Student: What is the target, and where does the binder sit?

Tutor: It is a bacterial R3H domain-containing protein, possibly just one domain of it. The site is a largely hydrophobic patch formed by helices and loops, with polar and positively charged edges.

Student: Here is the target sequence: MQEQILEIARKFFTLMGVALEDVIVECQDEKKAIYLVHVKTPDSKILIGIHGQTLEMTKHLLTRILEKTLDTSLLIHLEVNDYLQAKDEKFYRYLESRIAYAMRSGEEISLPNLTSYDRKKAHGYISDKKIEGFKTFSVGEGKDRELHLVYTGPKIESRQDHTSAPVARKVTATIDDDGIGI

And here is the starting 72-residue minibinder: IREEIEDFLEAYNSGNGATEEFINAIDIVEDAGEEEREEFAEALRELMREYEDNPGANFILRMLLVAAEFIF

A model of the two together, with the target as the first chain:
Amino acid sequence: MQEQILEIARKFFTLMGVALEDVIVECQDEKKAIYLVHVKTPDSKILIGIHGQTLEMTKHLLTRILEKTLDTSLLIHLEVNDYLQAKDEKFYRYLESRIAYAMRSGEEISLPNLTSYDRKKAHGYISDKKIEGFKTFSVGEGKDRELHLVYTGPKIESRQDHTSAPVARKVTATIDDDGIGI
Amino acid sequence: IREEIEDFLEAYNSGNGATEEFINAIDIVEDAGEEEREEFAEALRELMREYEDNPGANFILRMLLVAAEFIF
């Protein structure tokens, strides 16, 4: 199955005009037919698009081609130059820095320039840590809406206190150039 | 047909709903008859010429064309 997926995927991206440096297929769950397709390409910006929309469209179309050609149901995860993983890692590293600062300083911290989706991800991530005395809430409206972090527990000395300076600028997923627009 | 494709491209830049509209378009193409798919493909070829200097839009149009000609 993986070899057939690889062959079809290479033909598809070639047909789309994508220069392929490498394509790797990994089976994540044989029983559920879940496969990860890694594409290494210099054309990543075209393939990703604004907010990764083109990447999602590409994943869907490739899935439909594979299901039709192989006469089976399957689920494809599509990664381009580790784009989705790197984007999430960057965002969570930013959050960890801000969480550590809030807990060290006791100051209420404002995180501007986050999308509604990013605020939801941050809220869930922080809630899952189950830190007593740590609260998150959103303030403002529209584009001015900001996520606020407040820690009211005992001050915590962390390994990062001495190296973690307050960050005046915030990471926003929508400001970074994800891909080429139309 | 052409107007619908252009509306889709416009939705892409707004950042909402474009992926779902793409998925719906693929489903419509799958259910269409051969004559309807050929009409769709011809409209896409015309649009791809108009958007030849816009690599992102051209790529999206090519995906729709592949769906119309290759899958079904």
């Amino acid at each position: 199955m993986q070899e057939q997926i690889l062959e079809i995927a290479r033909k598809f991206f070639t047909l789309m005009g994508v220069a392929l440096e490498d394509v790797i297929v990994e089976c994540q769950d044989e029983k559920k037919a879940i496969y990860l397709v890694h594409v290494k390409t210099p054309d990543s910006k075209i393939l990703i698009g604004i907010h990764g929309q083109t990447l999602e469209m590409t994943k869907h179309l490739l899935t439909r081609i594979l299901e039709k050609t192989l006469d089976t149901s399957l689920l494809i995860h599509l990664e381009v130059n580790d784009y989705l993983q790197a984007k999430d890692e960057k965002f969570y590293r930013y959050l960890e820095s801000r969480i550590a600062y809030a807990m060290r300083s006791g100051e209420e911290i404002s995180l501007p320039n986050l999308t509604s989706y990013d605020r939801k991800k941050a809220h869930g991530y922080i809630s899952d840590k189950k830190i007593e005395g740590f609260k998150t809430f959103s303030v403002g409206e529209g584009k001015d809406r900001e996520l606020h972090l407040v820690y009211t527990g005992p001050k915590i000395e962390s390994r990062q206190d001495h190296t973690s300076a307050p960050v005046a600028r915030k990471v926003t997923a929508t400001i970074d150039d994800d891909g080429i627009g139309i | 047909i052409r107007e619908e494709i252009e509306d889709f491209l416009e939705a892409y830049n707004s950042g909402n709903g474009a992926t779902e509209e793409f998925i719906n378009a693929i489903d419509i193409v799958e259910d269409a008859g051969e004559e309807e798919r050929e009409e769709f493909a011809e409209a896409l070829r015309e649009l791809m010429r108009e958007y030849e200097d816009n690599p992102g839009a051209n790529f999206i149009l090519r995906m729709l064309l592949v769906a119309a000609e290759f899958i079904f």

Tutor: Every structure and effect here is predicted, and none rests on binding measurements. Replacements are always in the binder, and each mutant is compared with the current lead, the best design so far.

Student: What happens with p.Val66Leu and p.Phe72His?

Tutor: This mutant is expected to be a stronger binder and becomes the current lead. In helix 4, Val66 touches target Leu15, whereas the longer leucine reaches target Phe12 and Ile65. At the C-terminus, Phe72 only grazes target Arg64, while His72 makes a backbone hydrogen bond to target Lys68. Either replacement could be responsible.

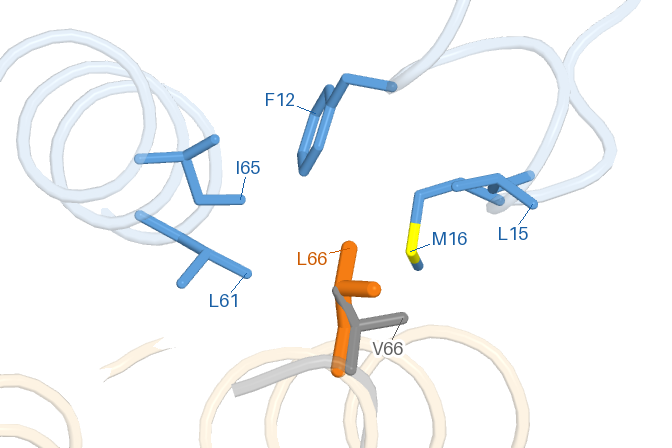
The p.Val66Leu replacement near target Phe12, Leu15 and Ile65, with the old side chain gray, the new one orange and target residues blue. Each close-up shows one of several predicted models, with close polar atoms joined by dashes; the text goes by what most predictions agree on, which may be fewer bonds.

Student: And p.Thr19Val with p.Ile71Leu?

Tutor: The pair outperforms in silico, and both are kept. In helix 2, valine swaps threonine's hydroxyl for a methyl, turning glancing contact with target Gln53, Glu56 and Met57 into packing. In the tail, Leu71 retains target Arg64 and Ile65 and adds Lys68. Better nonpolar fit is plausible at either position.

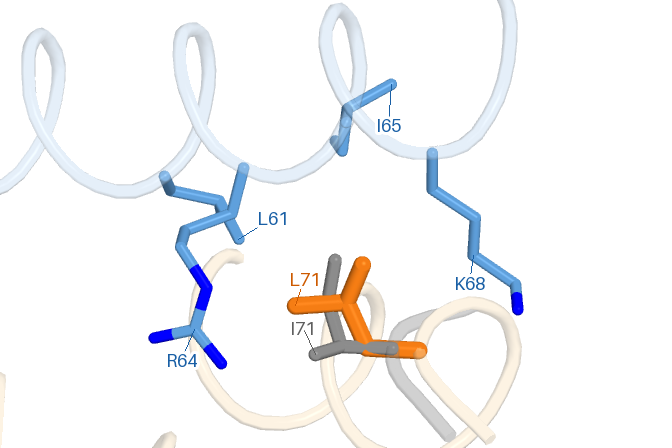
The p.Ile71Leu replacement beside target Arg64, Ile65 and Lys68.

Student: What about p.Phe22Ala with p.Arg62Glu?

Tutor: They are predicted to weaken binding greatly and are dropped. Phe22 in helix 2 spans target Met57 and Leu61, but alanine reaches only Met57. Arg62 in helix 4 hydrogen-bonds to the backbone of target Met16; glutamate still packs there but cannot donate that bond. Both losses may matter.

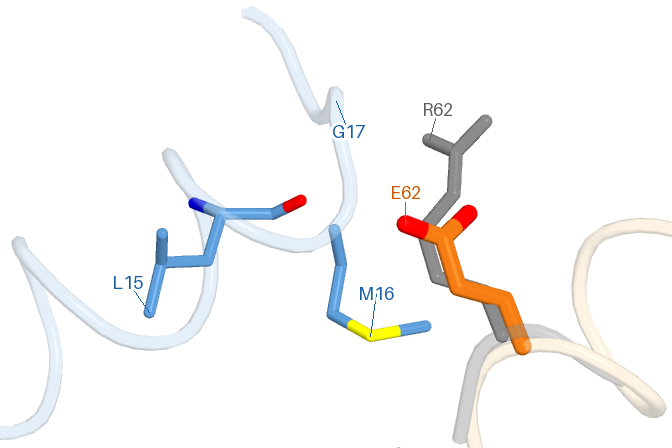
The p.Arg62Glu replacement near target Leu15, Met16 and Gly17.

Student: How do p.Tyr12Trp and p.Phe59Gly fare?

Tutor: This mutant is expected to be a much weaker binder, so the current lead stays. Tyr12 in helix 1 hydrogen-bonds to target Thr54, Gln53 and the Ile50 backbone; tryptophan keeps much of the packing but loses those bonds. Phe59 in helix 4 nestles among target Met16, Val18, Ile46, Leu47 and Thr54. Glycine probably leaves a cavity and loosens the helix, though the blame cannot be divided.

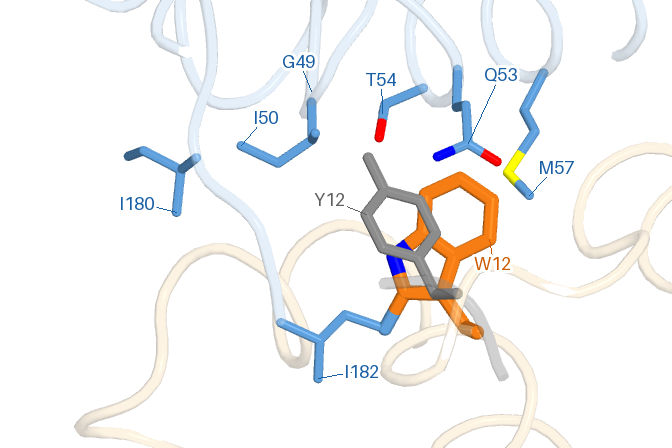
The p.Tyr12Trp replacement among target Ile50, Gln53, Thr54, Met57 and Ile182.

Student: What does p.Glu46Gln do?

Tutor: It is predicted to be tolerated, with no gain, and is not kept. Neither side chain at this helix 3 position makes steady target contact, so the charge seems unimportant.

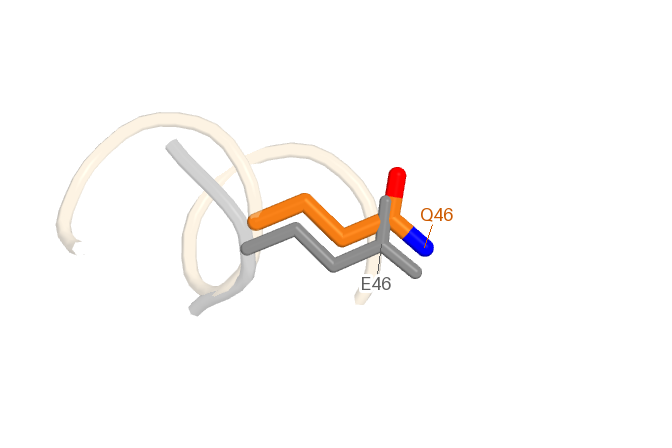
The p.Glu46Gln replacement, with no target residue close enough to draw.

Student: And p.Met63Leu?

Tutor: It performs about equally in silico, so methionine stays. Both side chains pack from helix 4 against target Met16, Met57, Thr58 and Leu61. Neighbouring contacts shift, but this hydrophobic spot apparently accepts either shape.

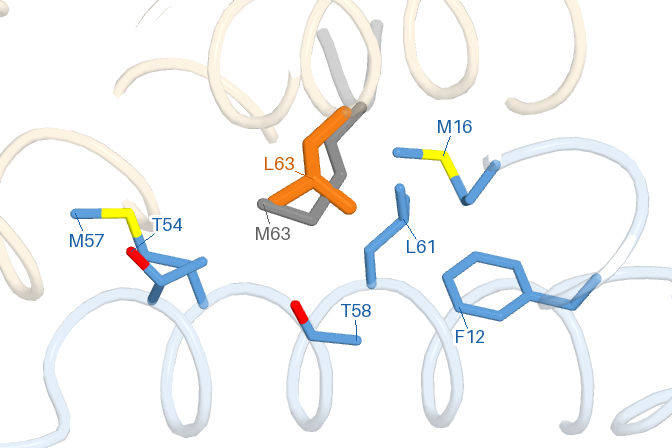
The p.Met63Leu replacement among target Met16, Met57, Thr58 and Leu61.

Student: How about p.Ala18Asn with p.Leu71Arg?

Tutor: The combination is predicted to be damaging and is discarded. Position 18 in helix 2 just brushes target Gln53 and Met57 either way. Arg71, however, gives up leucine's packing on target Arg64, Ile65 and Lys68, and binder His72 loses its hydrogen bond. Repulsion from those positive target residues is a reasonable guess, though the arginine is not tested alone.

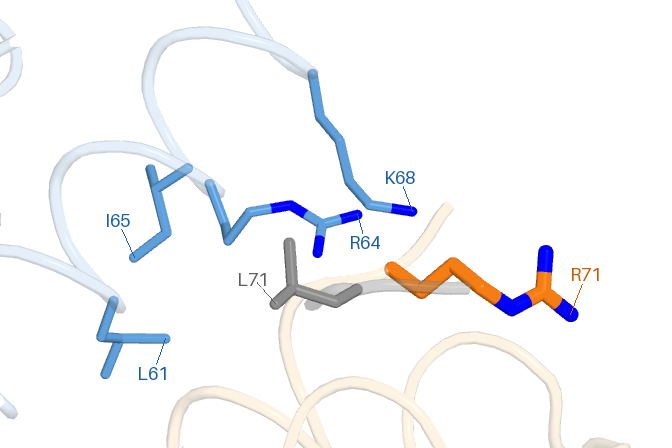
The p.Leu71Arg replacement near target Arg64, Ile65 and Lys68.

Student: What comes of p.Phe8Tyr with p.Leu9Ala?

Tutor: This mutant underperforms badly in silico and is set aside. In helix 1, Phe8 rests on target Met57, which the more polar tyrosine hardly reaches, and shortening Leu9 removes its contact with target Ile182. Binder Tyr12 also loses its hydrogen bonds to target Ile50 and Gln53, suggesting that one or both neighbours help position it.

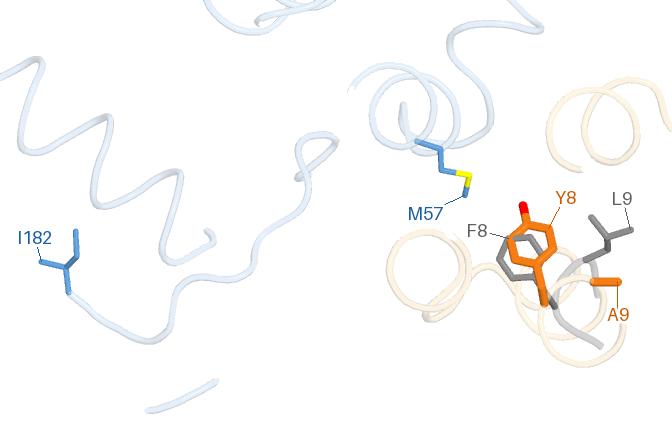
The p.Phe8Tyr and p.Leu9Ala replacements with target Met57 and Ile182.

Student: What about p.Asn16Leu?

Tutor: Predicted binding is essentially unchanged, and asparagine stays. This loop residue has no steady target contact, and leucine merely skims target Gln53, probably burying little surface.

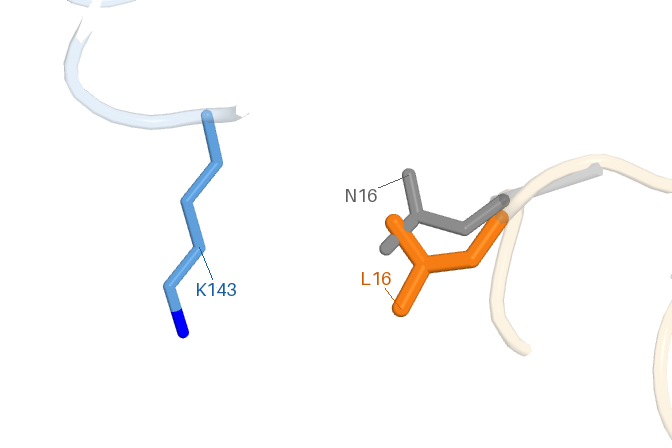
The p.Asn16Leu replacement with target Lys143.

Student: And p.Ile1Pro?

Tutor: It is predicted to be advantageous and joins the current lead. Neither residue at the N-terminus makes steady contact with the target, so the contacts do not explain the gain.

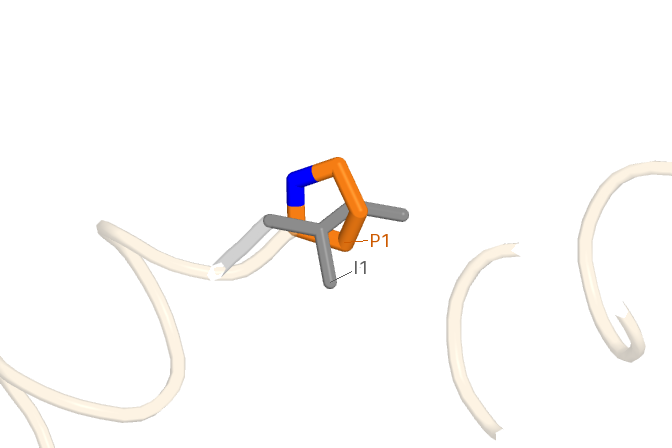
The p.Ile1Pro replacement, with no target residue near enough to show.

Student: What if p.Asn16Leu comes with p.Phe70Ala?

Tutor: The pair is predicted to be tolerated, without benefit, and neither is kept. Leu16 finds no steady partner. Phe70 in helix 4 lies against target Ile65 and Lys68, while alanine only brushes Lys68, so that ring's packing appears dispensable.

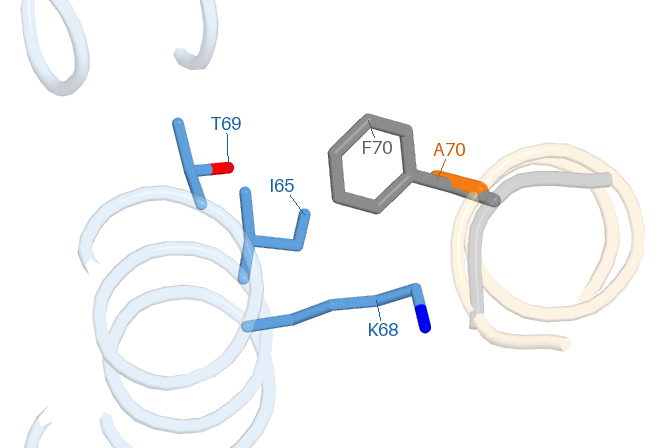
The p.Phe70Ala replacement near target Ile65, Lys68 and Thr69.

Student: How do p.Gly17Pro and p.Met63Leu do together?

Tutor: They match the current lead in silico without displacing it. Loop residue Gly17 has no steady target contact, and proline only grazes target Gln53. Leu63 again keeps methionine's partners.

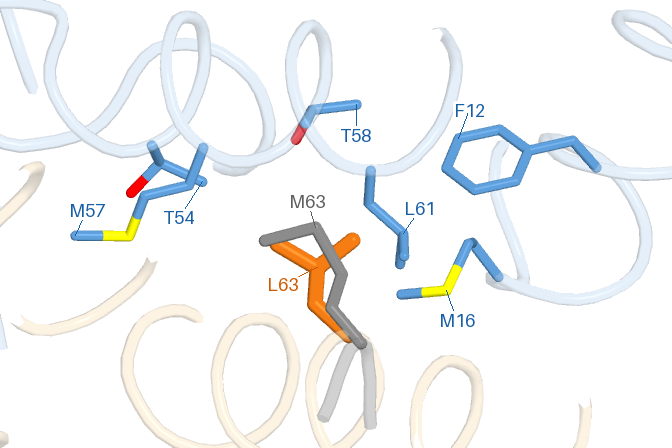
The p.Met63Leu replacement beside target Met16, Met57, Thr58 and Leu61.

Student: And p.Ile26Val with p.Glu42Arg?

Tutor: Little change in binding is expected, and both are left out. In helix 2, the shorter valine loses isoleucine's packing on target Leu61 and lightly touches target His60 and Arg64. Position 42 in helix 3 has no steady target contact with either charge.

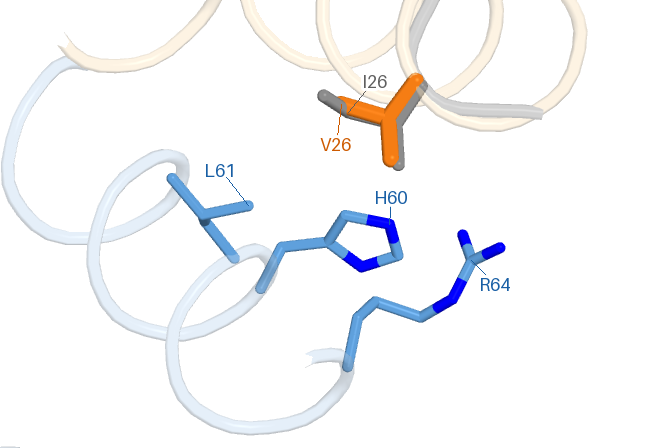
The p.Ile26Val replacement near target His60, Leu61 and Arg64.

Student: What does p.Tyr12Pro do?

Tutor: It is predicted to weaken binding, so tyrosine stays. Proline loses the hydrogen bonds to target Ile50 and Thr54 and all the packing, including that on target Met57 and Ile182. Binder Phe8 and Asn13 lose contacts too, perhaps because proline distorts helix 1.

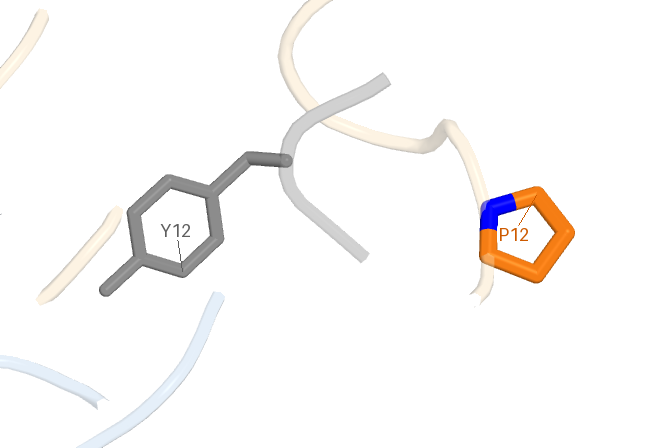
The p.Tyr12Pro replacement, with the old binder laid onto the new pose and no target residue close enough to draw.

Student: What about p.Met63Leu with p.Phe70Ala?

Tutor: This mutant is expected to bind about as well as the current lead, which stands. Leu63 preserves methionine's contacts, while Ala70 keeps target Ile65 but loses Lys68. Binder Leu66 and Ala67 gain packing on target Leu61, which may compensate.

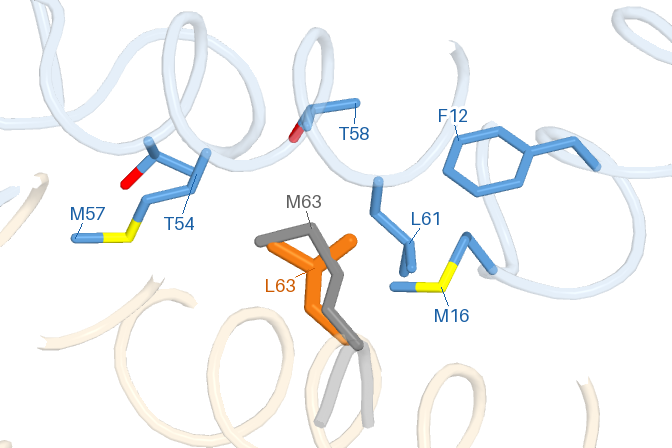
The p.Met63Leu replacement with target Phe12, Met16, Met57 and Leu61.

Student: And p.Ile26Val with p.Met63Leu?

Tutor: The predicted effect is neutral, and neither is adopted. Val26 again lets go of target Leu61, and Leu63 occupies methionine's place. Binder Phe70 loses its packing on target Ile65 and Lys68, another hint that it is dispensable.

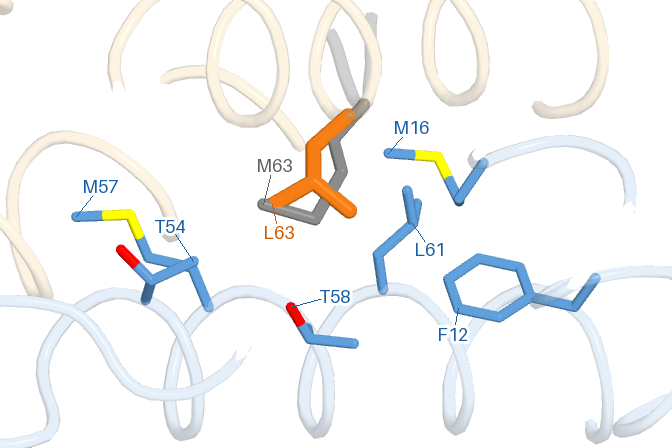
The p.Met63Leu replacement amid target Met16, Thr54, Thr58 and Leu61.

Student: Which design is best overall?

Tutor: The one carrying p.Ile1Pro, p.Thr19Val, p.Val66Leu, p.Ile71Leu and p.Phe72His. It far outperforms the starting design in silico, with a confidently predicted interface.

Its sequence is: PREEIEDFLEAYNSGNGAVEEFINAIDIVEDAGEEEREEFAEALRELMREYEDNPGANFILRMLLLAAEFLH

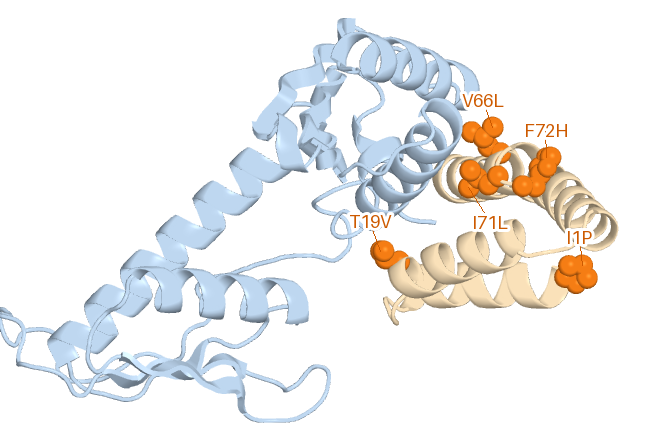
The whole final complex, with the target pale blue, the binder pale orange and side chains that differ from the start as orange spheres.

Student: So what does this target want from a binder?

Tutor: The predictions favor a hydrophobic centre with well-placed hydrogen bonds around it. On the binder, that means Tyr12 for both packing and hydrogen bonding, Phe8 and Leu9 beside it, Phe22 over target Met57 and Leu61, Phe59 in the pocket by target Ile46 and Leu47, and Arg62 bonding to the target Met16 backbone. Of these, only Tyr12 is replaced on its own, so the evidence for the rest comes from pairs.

They also favor valine at binder position 19, leucine at 66 and 71, and histidine at 72, again in pairs, plus the unexplained proline at 1. Position 63 takes methionine or leucine, and 26 and 70 tolerate smaller side chains. Binder Asp27 and Glu30 form salt bridges with target Arg64, though their contribution is untested. The predictions argue against shrinking the central hydrophobic residues, putting proline at 12, giving up the hydrogen bonds at 12 and 62, and probably placing a positive charge at 71.